Mutating an antibody Fv against a KTSC domain protein

The surface this antibody covers is largely helical, with strands and loops at its margins, and it mixes aromatic side chains with a few charged ones. It belongs to a KTSC domain-containing protein from Hyphomicrobiales. All structures here, and every gain, loss or lack of change in binding, are estimated by computation rather than measured.

Target sequence: MAAKSLVESRRAEGKCEEVLIHVRFSPNGLVNTIDKCPEKLSAQDWFYHLCYAAPRHYQVFAGGRGVFRMQRSYFEAILSQNPS

Starting Fv: VH: EVQLVESGPALVKPTQTLTLTCSFSGFSLSDSIFRISWIRQPPGKALEWLALIMSVGTRMYITYSSSLKTRLTISKDTSKSQVVLTMTNMDPVDTATYYCARLEPIDLPITPGFELWGRGTLVTVSS VL: QPVLTQPPSASGTPGQRVTISCSGSSSNIGWYQVSWYQQVPGTAPKLLIYGNSNRPSGVPDRFSGSKSATSASLAISGLQSEDEADYYCAALDYSGGPKTVFGGGTKLTVL

Co-folded model of the target and the binder:
């Protein structure tokens, strides 16, 4: 089936192109580090923006850590809605 | 059908603490994602954002208006499906209609807007 | 002293196109997306536009939004008497932390 074949092709490509944005928090609850932070934004602002734009893509880990996991196309859509 | 309803006192004396409740129907605060703000509007004047409480995963995040942050506290009561705002040291200039509003949509790579609003509750501050 | 600046009033006649501007800065509209709200007196605000240019279900396509640099614009084509209302823009602002800021509002009169 053509639709299933297209999905398989995109899945293979998308799995290799999944974007992970790791975040670590300081003991005071503020963001310490976060991946792929644009130069214009503080780490805290980037985290909040991702919470607004990709809330269902966030997973919390123990030890003050978390990750946003999304397809590259989704991440690029977030970036294209916020031109520098 | 999803609804937000604000409740609280209609009249507050200066210096008292205002407590407002936003009650929900048609969705649950035990969901892993919600984003609720309080916004006020003095009679005949502009909208003023007060606070946001949001849940992302198992974490809860709160932000306040910079000018009012020392007077505001926002919290949720999951068992009652309510979000609560308190504002200390009320003054006649705080007379306004107070709204709660929910940020939507979810699951799009687009910053959401306040799509769902309560009817608002008028709070008058006078002696 | 709203962070976002809107003209306090605008006017038009039925059938015309009216635009309402919203001027911000690099800490809000320059980075974050804009939303627009319509408020008929005595009612709660209604979302017209989110994510700069997206309409929620039920909003007519004669309402459109755009953003350029640190400014945004709401356009209303085919103006109707029912469009007489107050209009507010909003955006996130990261000066002093990520917060929502509103414009001062524009009272639209339909002549």
């Amino acid at each position: 089936m053509a639709a299933k074949s297209l999905v398989e092709s995109r899945r293979a490509e998308g799995k290799c192109e999944e974007v992970l944005i790791h975040v670590r928090f300081s003991p005071n609850g503020l963001v310490n580090t976060i991946d792929k932070c644009p130069e214009k934004l503080s780490a805290q602002d980037w985290f909040y923006h991702l919470c607004y734009a990709a809330p269902r893509h966030y997973q919390v880990f123990a030890g003050g850590r978390g990750v946003f996991r999304m397809q590259r196309s989704y991440f690029e859509a977030i970036l294209s809605q916020n031109p520098s | 059908e999803v609804q937000l309803v604000e409740s609280g006192p209609a009249l507050v004396k200066p210096t008292q603490t205002l407590t407002l409740t936003c009650s929900f129907s048609g969705f649950s605060l035990s969901d892993s994602i919600f984003r609720i703000s309080w916004i006020r509007q003095p009679p005949g004047k502009a909208l003023e954002w007060l606070a946001l409480i949001m849940s992302v995963g198992t974490r809860m995040y709160i932000t306040y208006s910079s000018s009012l942050k020392t007077r505001l506290t926002i919290s949720k009561d999951t068992s009652k499906s309510q979000v609560v705002l308190t504002m200390t040291n009320m003054d006649p200039v705080d007379t306004a209609t107070y709204y709660c509003a929910r940020l939507e949509p979810i699951d799009l790579p687009i910053t959401p807007g306040f799509e769902l609003w309560g009817r608002g509750t008028l709070v008058t501050v006078s002696s | 002293q709203p962070v976002l600046t809107q003209p306090p009033s605008a006017s038009g006649t039925p059938g015309q196109r009216v635009t309402i501007s919203c001027s911000g800065s690099s800490s809000n509209i320059g980075w974050y997306q804009v939303s627009w709200y319509q408020q008929v007196p005595g009612t709660a605000p209604k979302l017209l536009i989110y994510g700069n240019s997206n309409r929620p279900s039920g909003v007519p396509d004669r309402f459109s939004g755009s953003k350029s640099a640190t400014s945004a614009s709401l356009a209303i084509s085919g103006l109707q008497s029912e469009d007489e209302a107050d209009y507010y823009c909003a955006a996130l602002d990261y000066s002093g932390g990520p917060k929502t800021v509103f414009g001062g509002g524009t009272k639209l009169t339909v002549l």

Numbering runs sequentially along each chain, without an antibody numbering scheme. Binder residues carry the label VH or VL, and unlabelled residues are the target's. At the start, VH CDR-H2 lies along the helix bearing Y48, C51 and Y52, CDR-H3 reaches Y52, R56 and the Y74 helix, and VL meets L41, D45, H49 and Q81. Each trial is made from the best design so far and compared with it.

What does VH G57A + VL W31Y do, given that the CDR-H2 glycine only grazes V60 and the CDR-L1 tryptophan rests against L41 and N82? The pair is predicted to improve binding, and both mutations are carried forward. VH A57 lies against Y58, VL Y31 keeps the tryptophan's partners, and VH L52 gains contact with Y48. The added methyl group may fill a small gap beside Y58, although either mutation could be responsible.

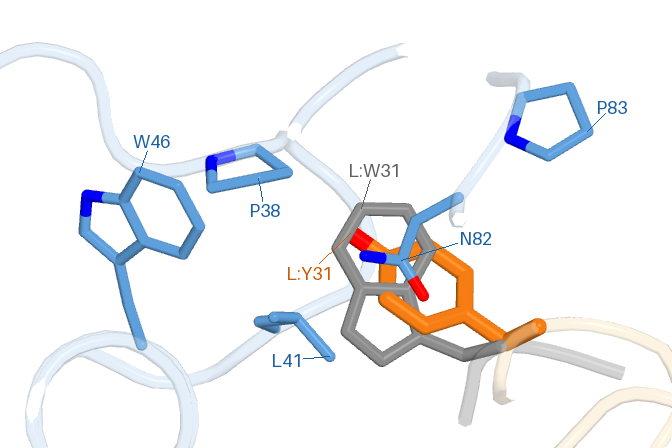
VL W31Y near L41 and N82, with the old side chain gray, the new one orange and target residues blue, as in all the close-ups. Only one of the repeated predictions is pictured each time, with dashes for its possible hydrogen bonds; only those that persist from model to model count as bonds in the text.

VH A57 now touches Y58, while VH P109 in CDR-H3 sits against Y74, A77 and I78 and hydrogen bonds through its backbone to Q81. What follows from VH A57P + P109M? This is predicted to impair binding and is set aside. VH P57 only skims Y58 and V60, and VH M109 finds no lasting partner. Adding a proline to one loop and removing one from another probably disturbs the fit of either or both.

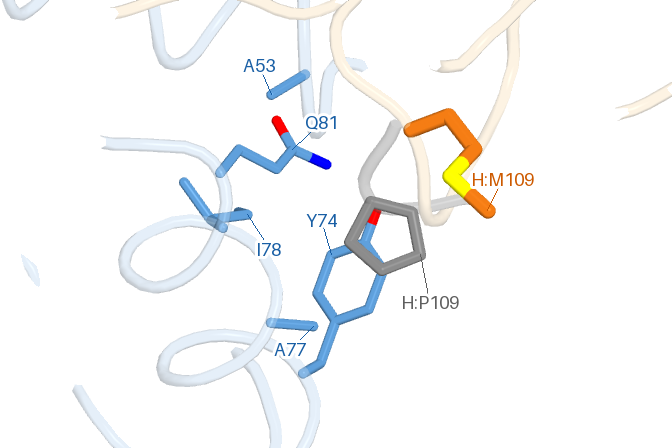
VH P109M with the target's Y74, A77, I78 and Q81.

How does VH I33D + VL P98M fare, when the CDR-H1 isoleucine leans on P55 and R56 and the CDR-L3 proline on Y48? Predicted binding is essentially unchanged, and neither mutation is kept. VH D33 makes little contact, despite the nearby positive charge of R56. VL M98 spreads over D45, Y48 and H49, with a backbone hydrogen bond to D45, but VL Y94 lets go of D45 and VH I106 of R56. Gains and losses may cancel.

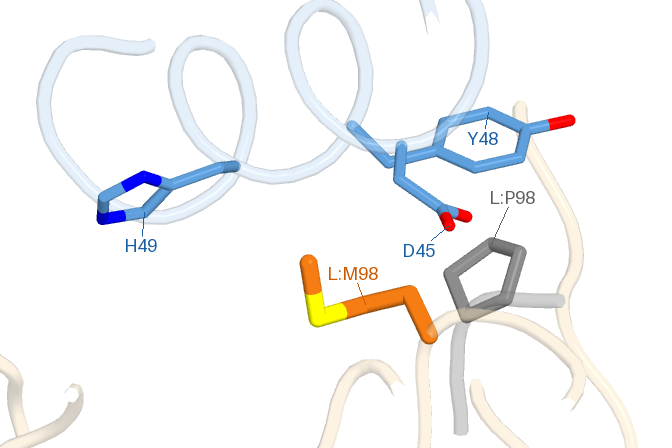
VL P98M with the target's D45, Y48 and H49.

VH R59 in CDR-H2 lies against F25 and hydrogen bonds to the backbone of G29, and VL Q33 in CDR-L1 contacts Q81. What is the effect of VH R59F + VL Q33S? The pair is predicted to leave binding about the same and is not adopted. VH F59 joins the rings of F25 and F47, while the shorter VL S33 hardly reaches Q81. Aromatic packing may make up for the missing hydrogen bond and the weaker Q81 contact.

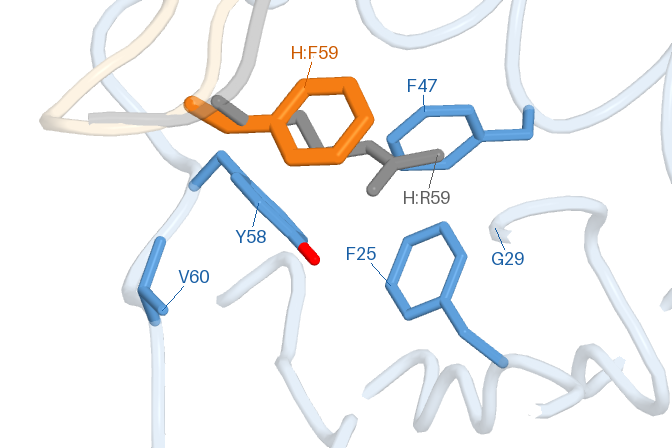
VH R59F with the target's F25, G29 and F47.

What about VH L103M + VL Y31L, which replaces a CDR-H3 leucine touching Y52 and the tyrosine beside L41 and N82? The mutations are predicted to impair binding, so both are dropped. VH M103 still meets Y52, but VL L31 moves over to P83. VH L52 and VH M54 both lose Y48, and VH I106 loses R56. These wider changes suggest a shifted fit, which cannot be assigned to either mutation alone.

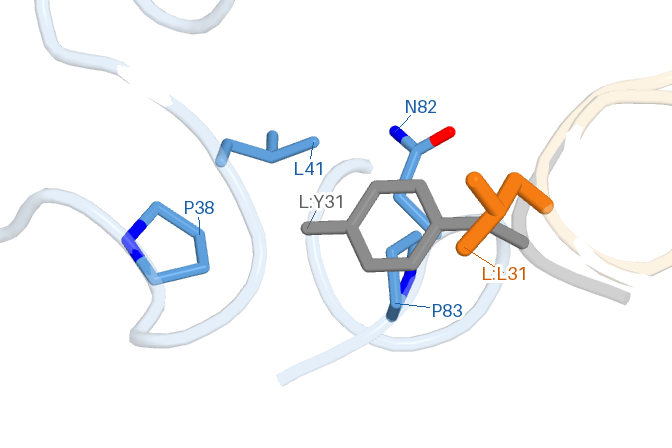
VL Y31L with the target's L41, N82 and P83.

In CDR-H3, VH I106 rests against R56 and VH P112 against Y52. How does the design respond to VH I106D + P112F? The change is predicted to impair binding and is discarded. VH D106 scarcely meets R56, so the opposite charges form no salt bridge. VH F112 stays on Y52 and VH I110 gains A53 and I78, but VH L52, VH M54 and VH T63 all leave Y48. The larger ring may be pushing the binder off that part of the helix.

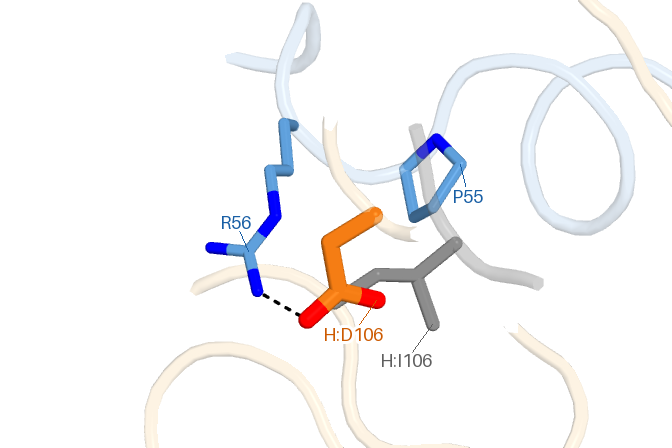
VH I106D with the target's P55 and R56.

What happens with VL L92Y + Y94K in CDR-L3, where the leucine contacts Y52 and the tyrosine covers L41 and D45? No clear change in binding is predicted, and the best design so far stays as it is. VL Y92 remains against Y52, and VL K94 hydrogen bonds to the backbone of K40 instead of pairing with D45. VH L52 loses Y48 and VH R59 loses F25. The new hydrogen bond may offset some of the lost packing.

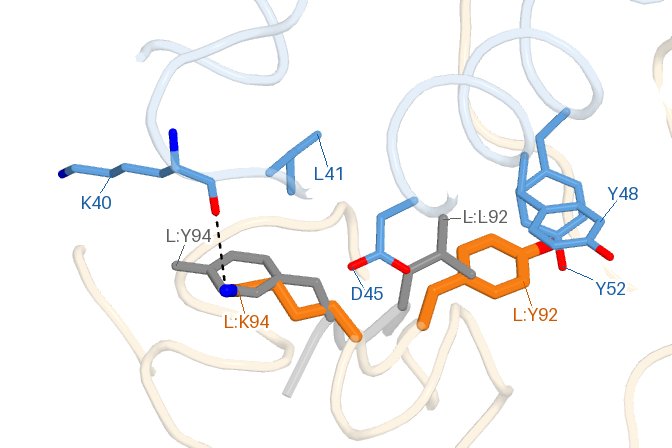
VL L92Y + Y94K with the target's K40, L41, D45, Y48 and Y52.

VH V56 in CDR-H2 nestles among C51, P55 and Y58, and VL Y31 lies against L41 and N82. Where does VH V56I + VL Y31A lead? Predicted binding holds roughly level, and the pair is not retained. VH I56 keeps the valine's partners, while VL A31 merely brushes N82. VH R35 adds a hydrogen bond to the backbone of C51, and VH L52 loses Y48. The ring at VL 31 thus seems dispensable here, unless the isoleucine compensates for it.

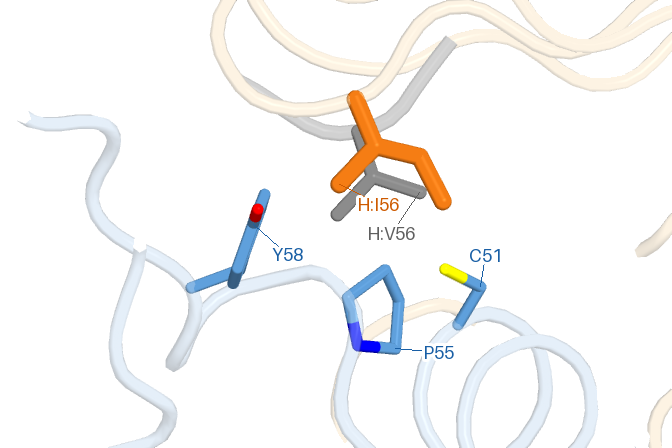
VH V56I with the target's C51, P55 and Y58.

VH R35 in CDR-H1 hydrogen bonds to the backbone of Y52, and VH P109 contacts Y74, A77, I78 and Q81. What comes of VH R35P + P109H? The pair is predicted to impair binding severely and is rejected. The complex cannot be placed with confidence, so no new contacts can be described. Proline cannot supply the arginine's hydrogen bond, and histidine may suit the Y74 patch poorly, but both explanations rest on general chemistry.

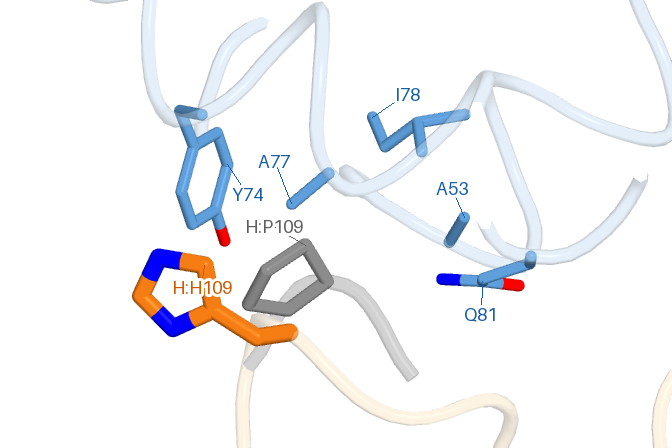
VH P109H with the target's A53, Y74, A77, I78 and Q81.

How does VH R59W + VL Y94Q compare, with the arginine engaging F25 and G29 and the tyrosine L41 and D45? It is predicted to impair binding greatly, and neither mutation goes forward. VH W59 touches F47 instead of F25, and VL Q94 makes only glancing contact with K40, L41 and D45. VH A57 loses Y58 and VH L52 loses Y48. Since phenylalanine was tolerated at VH 59, tryptophan may be too bulky, though the glutamine's weak contacts could matter as much.

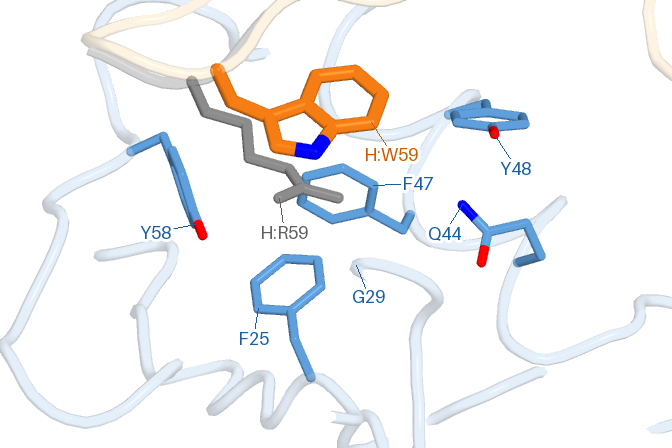
VH R59W with the target's F25, F47, Y48 and Y58.

What does VH R35G + VL Y32G do, removing the arginine bonded to the Y52 backbone and the CDR-L1 tyrosine against H49? The pair is predicted to impair binding and is left behind. VH G35 has no persistent contact, and VL G32 only grazes Q81 and N82. VL Y94 gains a hydrogen bond to H49, but VH contacts with Y48, P55 and R56 are lost. Stripping these side chains probably weakens the hold on the central helix and may also loosen the loops.

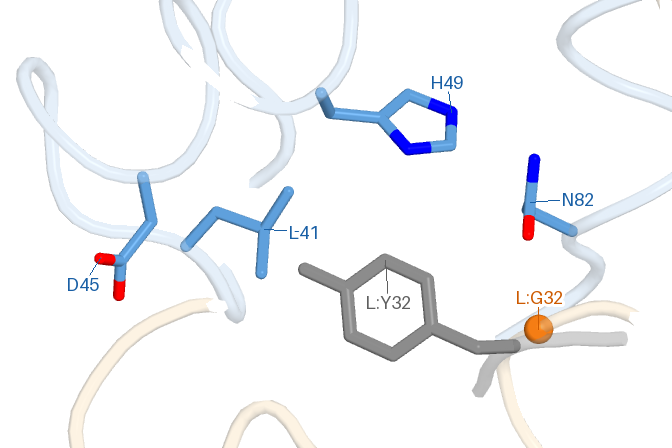
VL Y32G with the target's L41, D45, H49 and N82.

VH R59 engages F25 and G29, while VL G97 in CDR-L3 has only faint contact with D45. What is the result of VH R59K + VL G97P? These mutations are predicted to improve binding, and both join the best design so far. VH K59 lies against V60, and VH Y61 takes up F25. VH R35 adds a hydrogen bond to the C51 backbone, and VL Y94 gains K40. VL P97 itself still hardly meets D45. The lysine may make room for VH Y61 and the proline may stiffen CDR-L3, but their contributions cannot be separated.

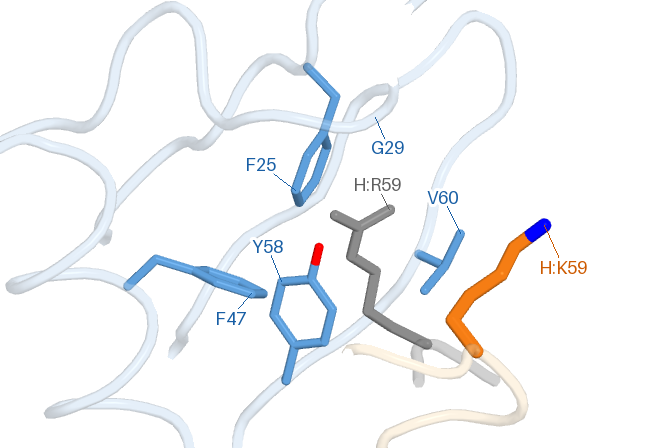
VH R59K with the target's F25, G29 and V60.

What happens when VH P112I + VL P97E replaces the proline against Y52 and the one just brushing D45? The substitutions are predicted to impair binding sharply and are not kept. VH I112 still touches Y52, while VL E97 has no stable partner. VH Y61 trades F25 for Y48, VH K59 loses V60, and VH I106 loses R56. Both prolines may help shape their loops, and a glutamate near the acidic D45 could add repulsion.

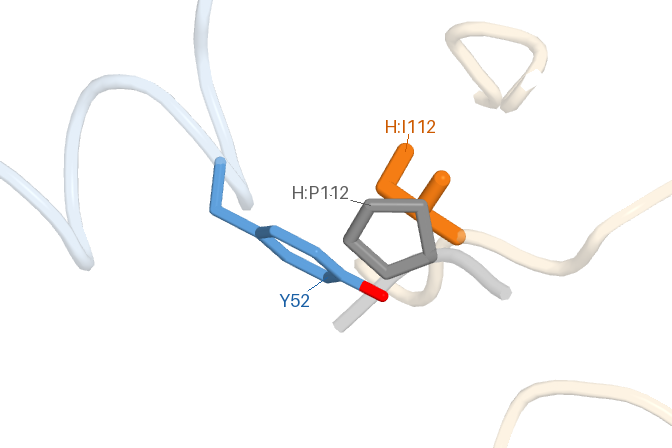
VH P112I with the target's Y52.

VH P109 now sits against Y74 and A77, and VL P98 against Q44, D45 and Y48. How does VH P109L + VL P98G turn out? Predicted binding is heavily impaired, so the pair is dropped. VH L109 only skims A53 and Q81, and VL G98 makes a backbone hydrogen bond to Y52. VL P97 moves onto Q44 and Y48, and VH P112 leaves Y52. Both loops appear to rearrange. Methionine was tolerated at VL 98, so any harm there may come from having no side chain.

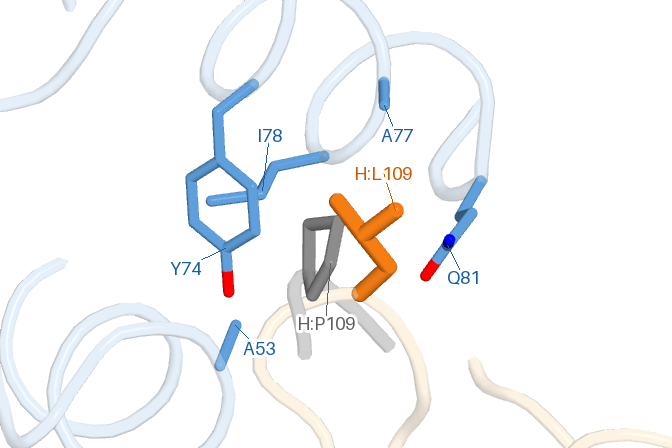
VH P109L with the target's A53, Y74, A77, I78 and Q81.

What of VH L103E + P109I, where the leucine touches Y52 and the proline Y74 and A77? This is predicted to impair binding, and the best design so far stands. VH E103 stays against Y52 and hydrogen bonds to it, but VH I109 has no lasting contact. VH L108 trades its backbone hydrogen bond to Y74 for packing, and VH R35 loses its bond to C51. A changed CDR-H3 shape, or the cost of partly burying a charge, may outweigh the new bond.

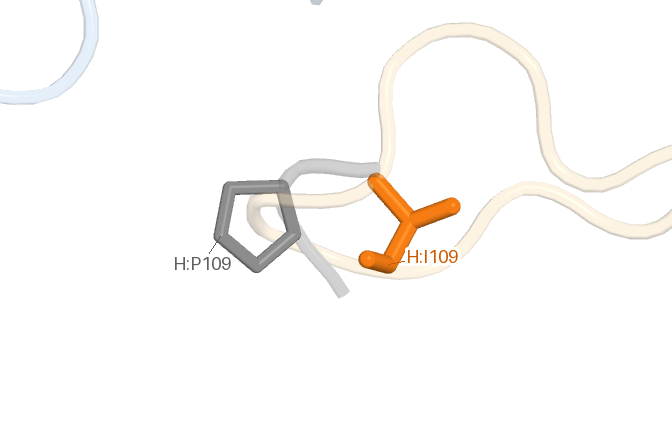
VH P109I, with the old binder laid onto the new pose and no target residue near enough to draw.

The overall best design carries VH G57A + R59K and VL W31Y + G97P. It is predicted to improve binding greatly over the start, with moderate confidence in the modelled interface.

Final Fv: VH: EVQLVESGPALVKPTQTLTLTCSFSGFSLSDSIFRISWIRQPPGKALEWLALIMSVATKMYITYSSSLKTRLTISKDTSKSQVVLTMTNMDPVDTATYYCARLEPIDLPITPGFELWGRGTLVTVSS VL: QPVLTQPPSASGTPGQRVTISCSGSSSNIGYYQVSWYQQVPGTAPKLLIYGNSNRPSGVPDRFSGSKSATSASLAISGLQSEDEADYYCAALDYSGPPKTVFGGGTKLTVL

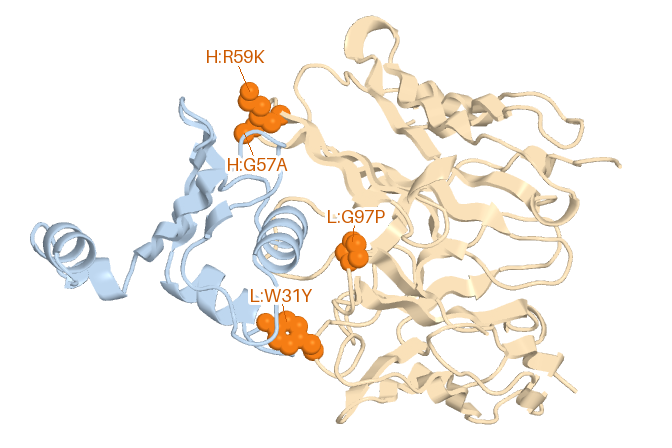
The whole final complex, with the target pale blue, the binder pale orange and the side chains that differ from the start as orange spheres.

The predictions favor a binder that covers Y48, C51 and Y52 with hydrophobic side chains, here VH L52, VH M54, VH L103, VH P112, VL L92 and VL P98, while VH R35 donates hydrogen bonds to the helix backbone. On the Y74 helix they favor proline at VH 109: every design replacing it fares worse, as does every design replacing VH R35, VH L103 or VH P112, although a second mutation is always present.

Around Y58, V60 and F25, the favored arrangement is valine or isoleucine at VH 56, alanine at VH 57, lysine at VH 59 and the ring of VH Y61. On the VL side, it is proline at position 97 and tyrosines against L41, D45 and H49, with some latitude at positions 31 and 94. The predictions give no support to added aspartates near R56, and they argue for caution with glutamate near D45, tryptophan at VH 59, and glycine in place of side chains that grip the central helix.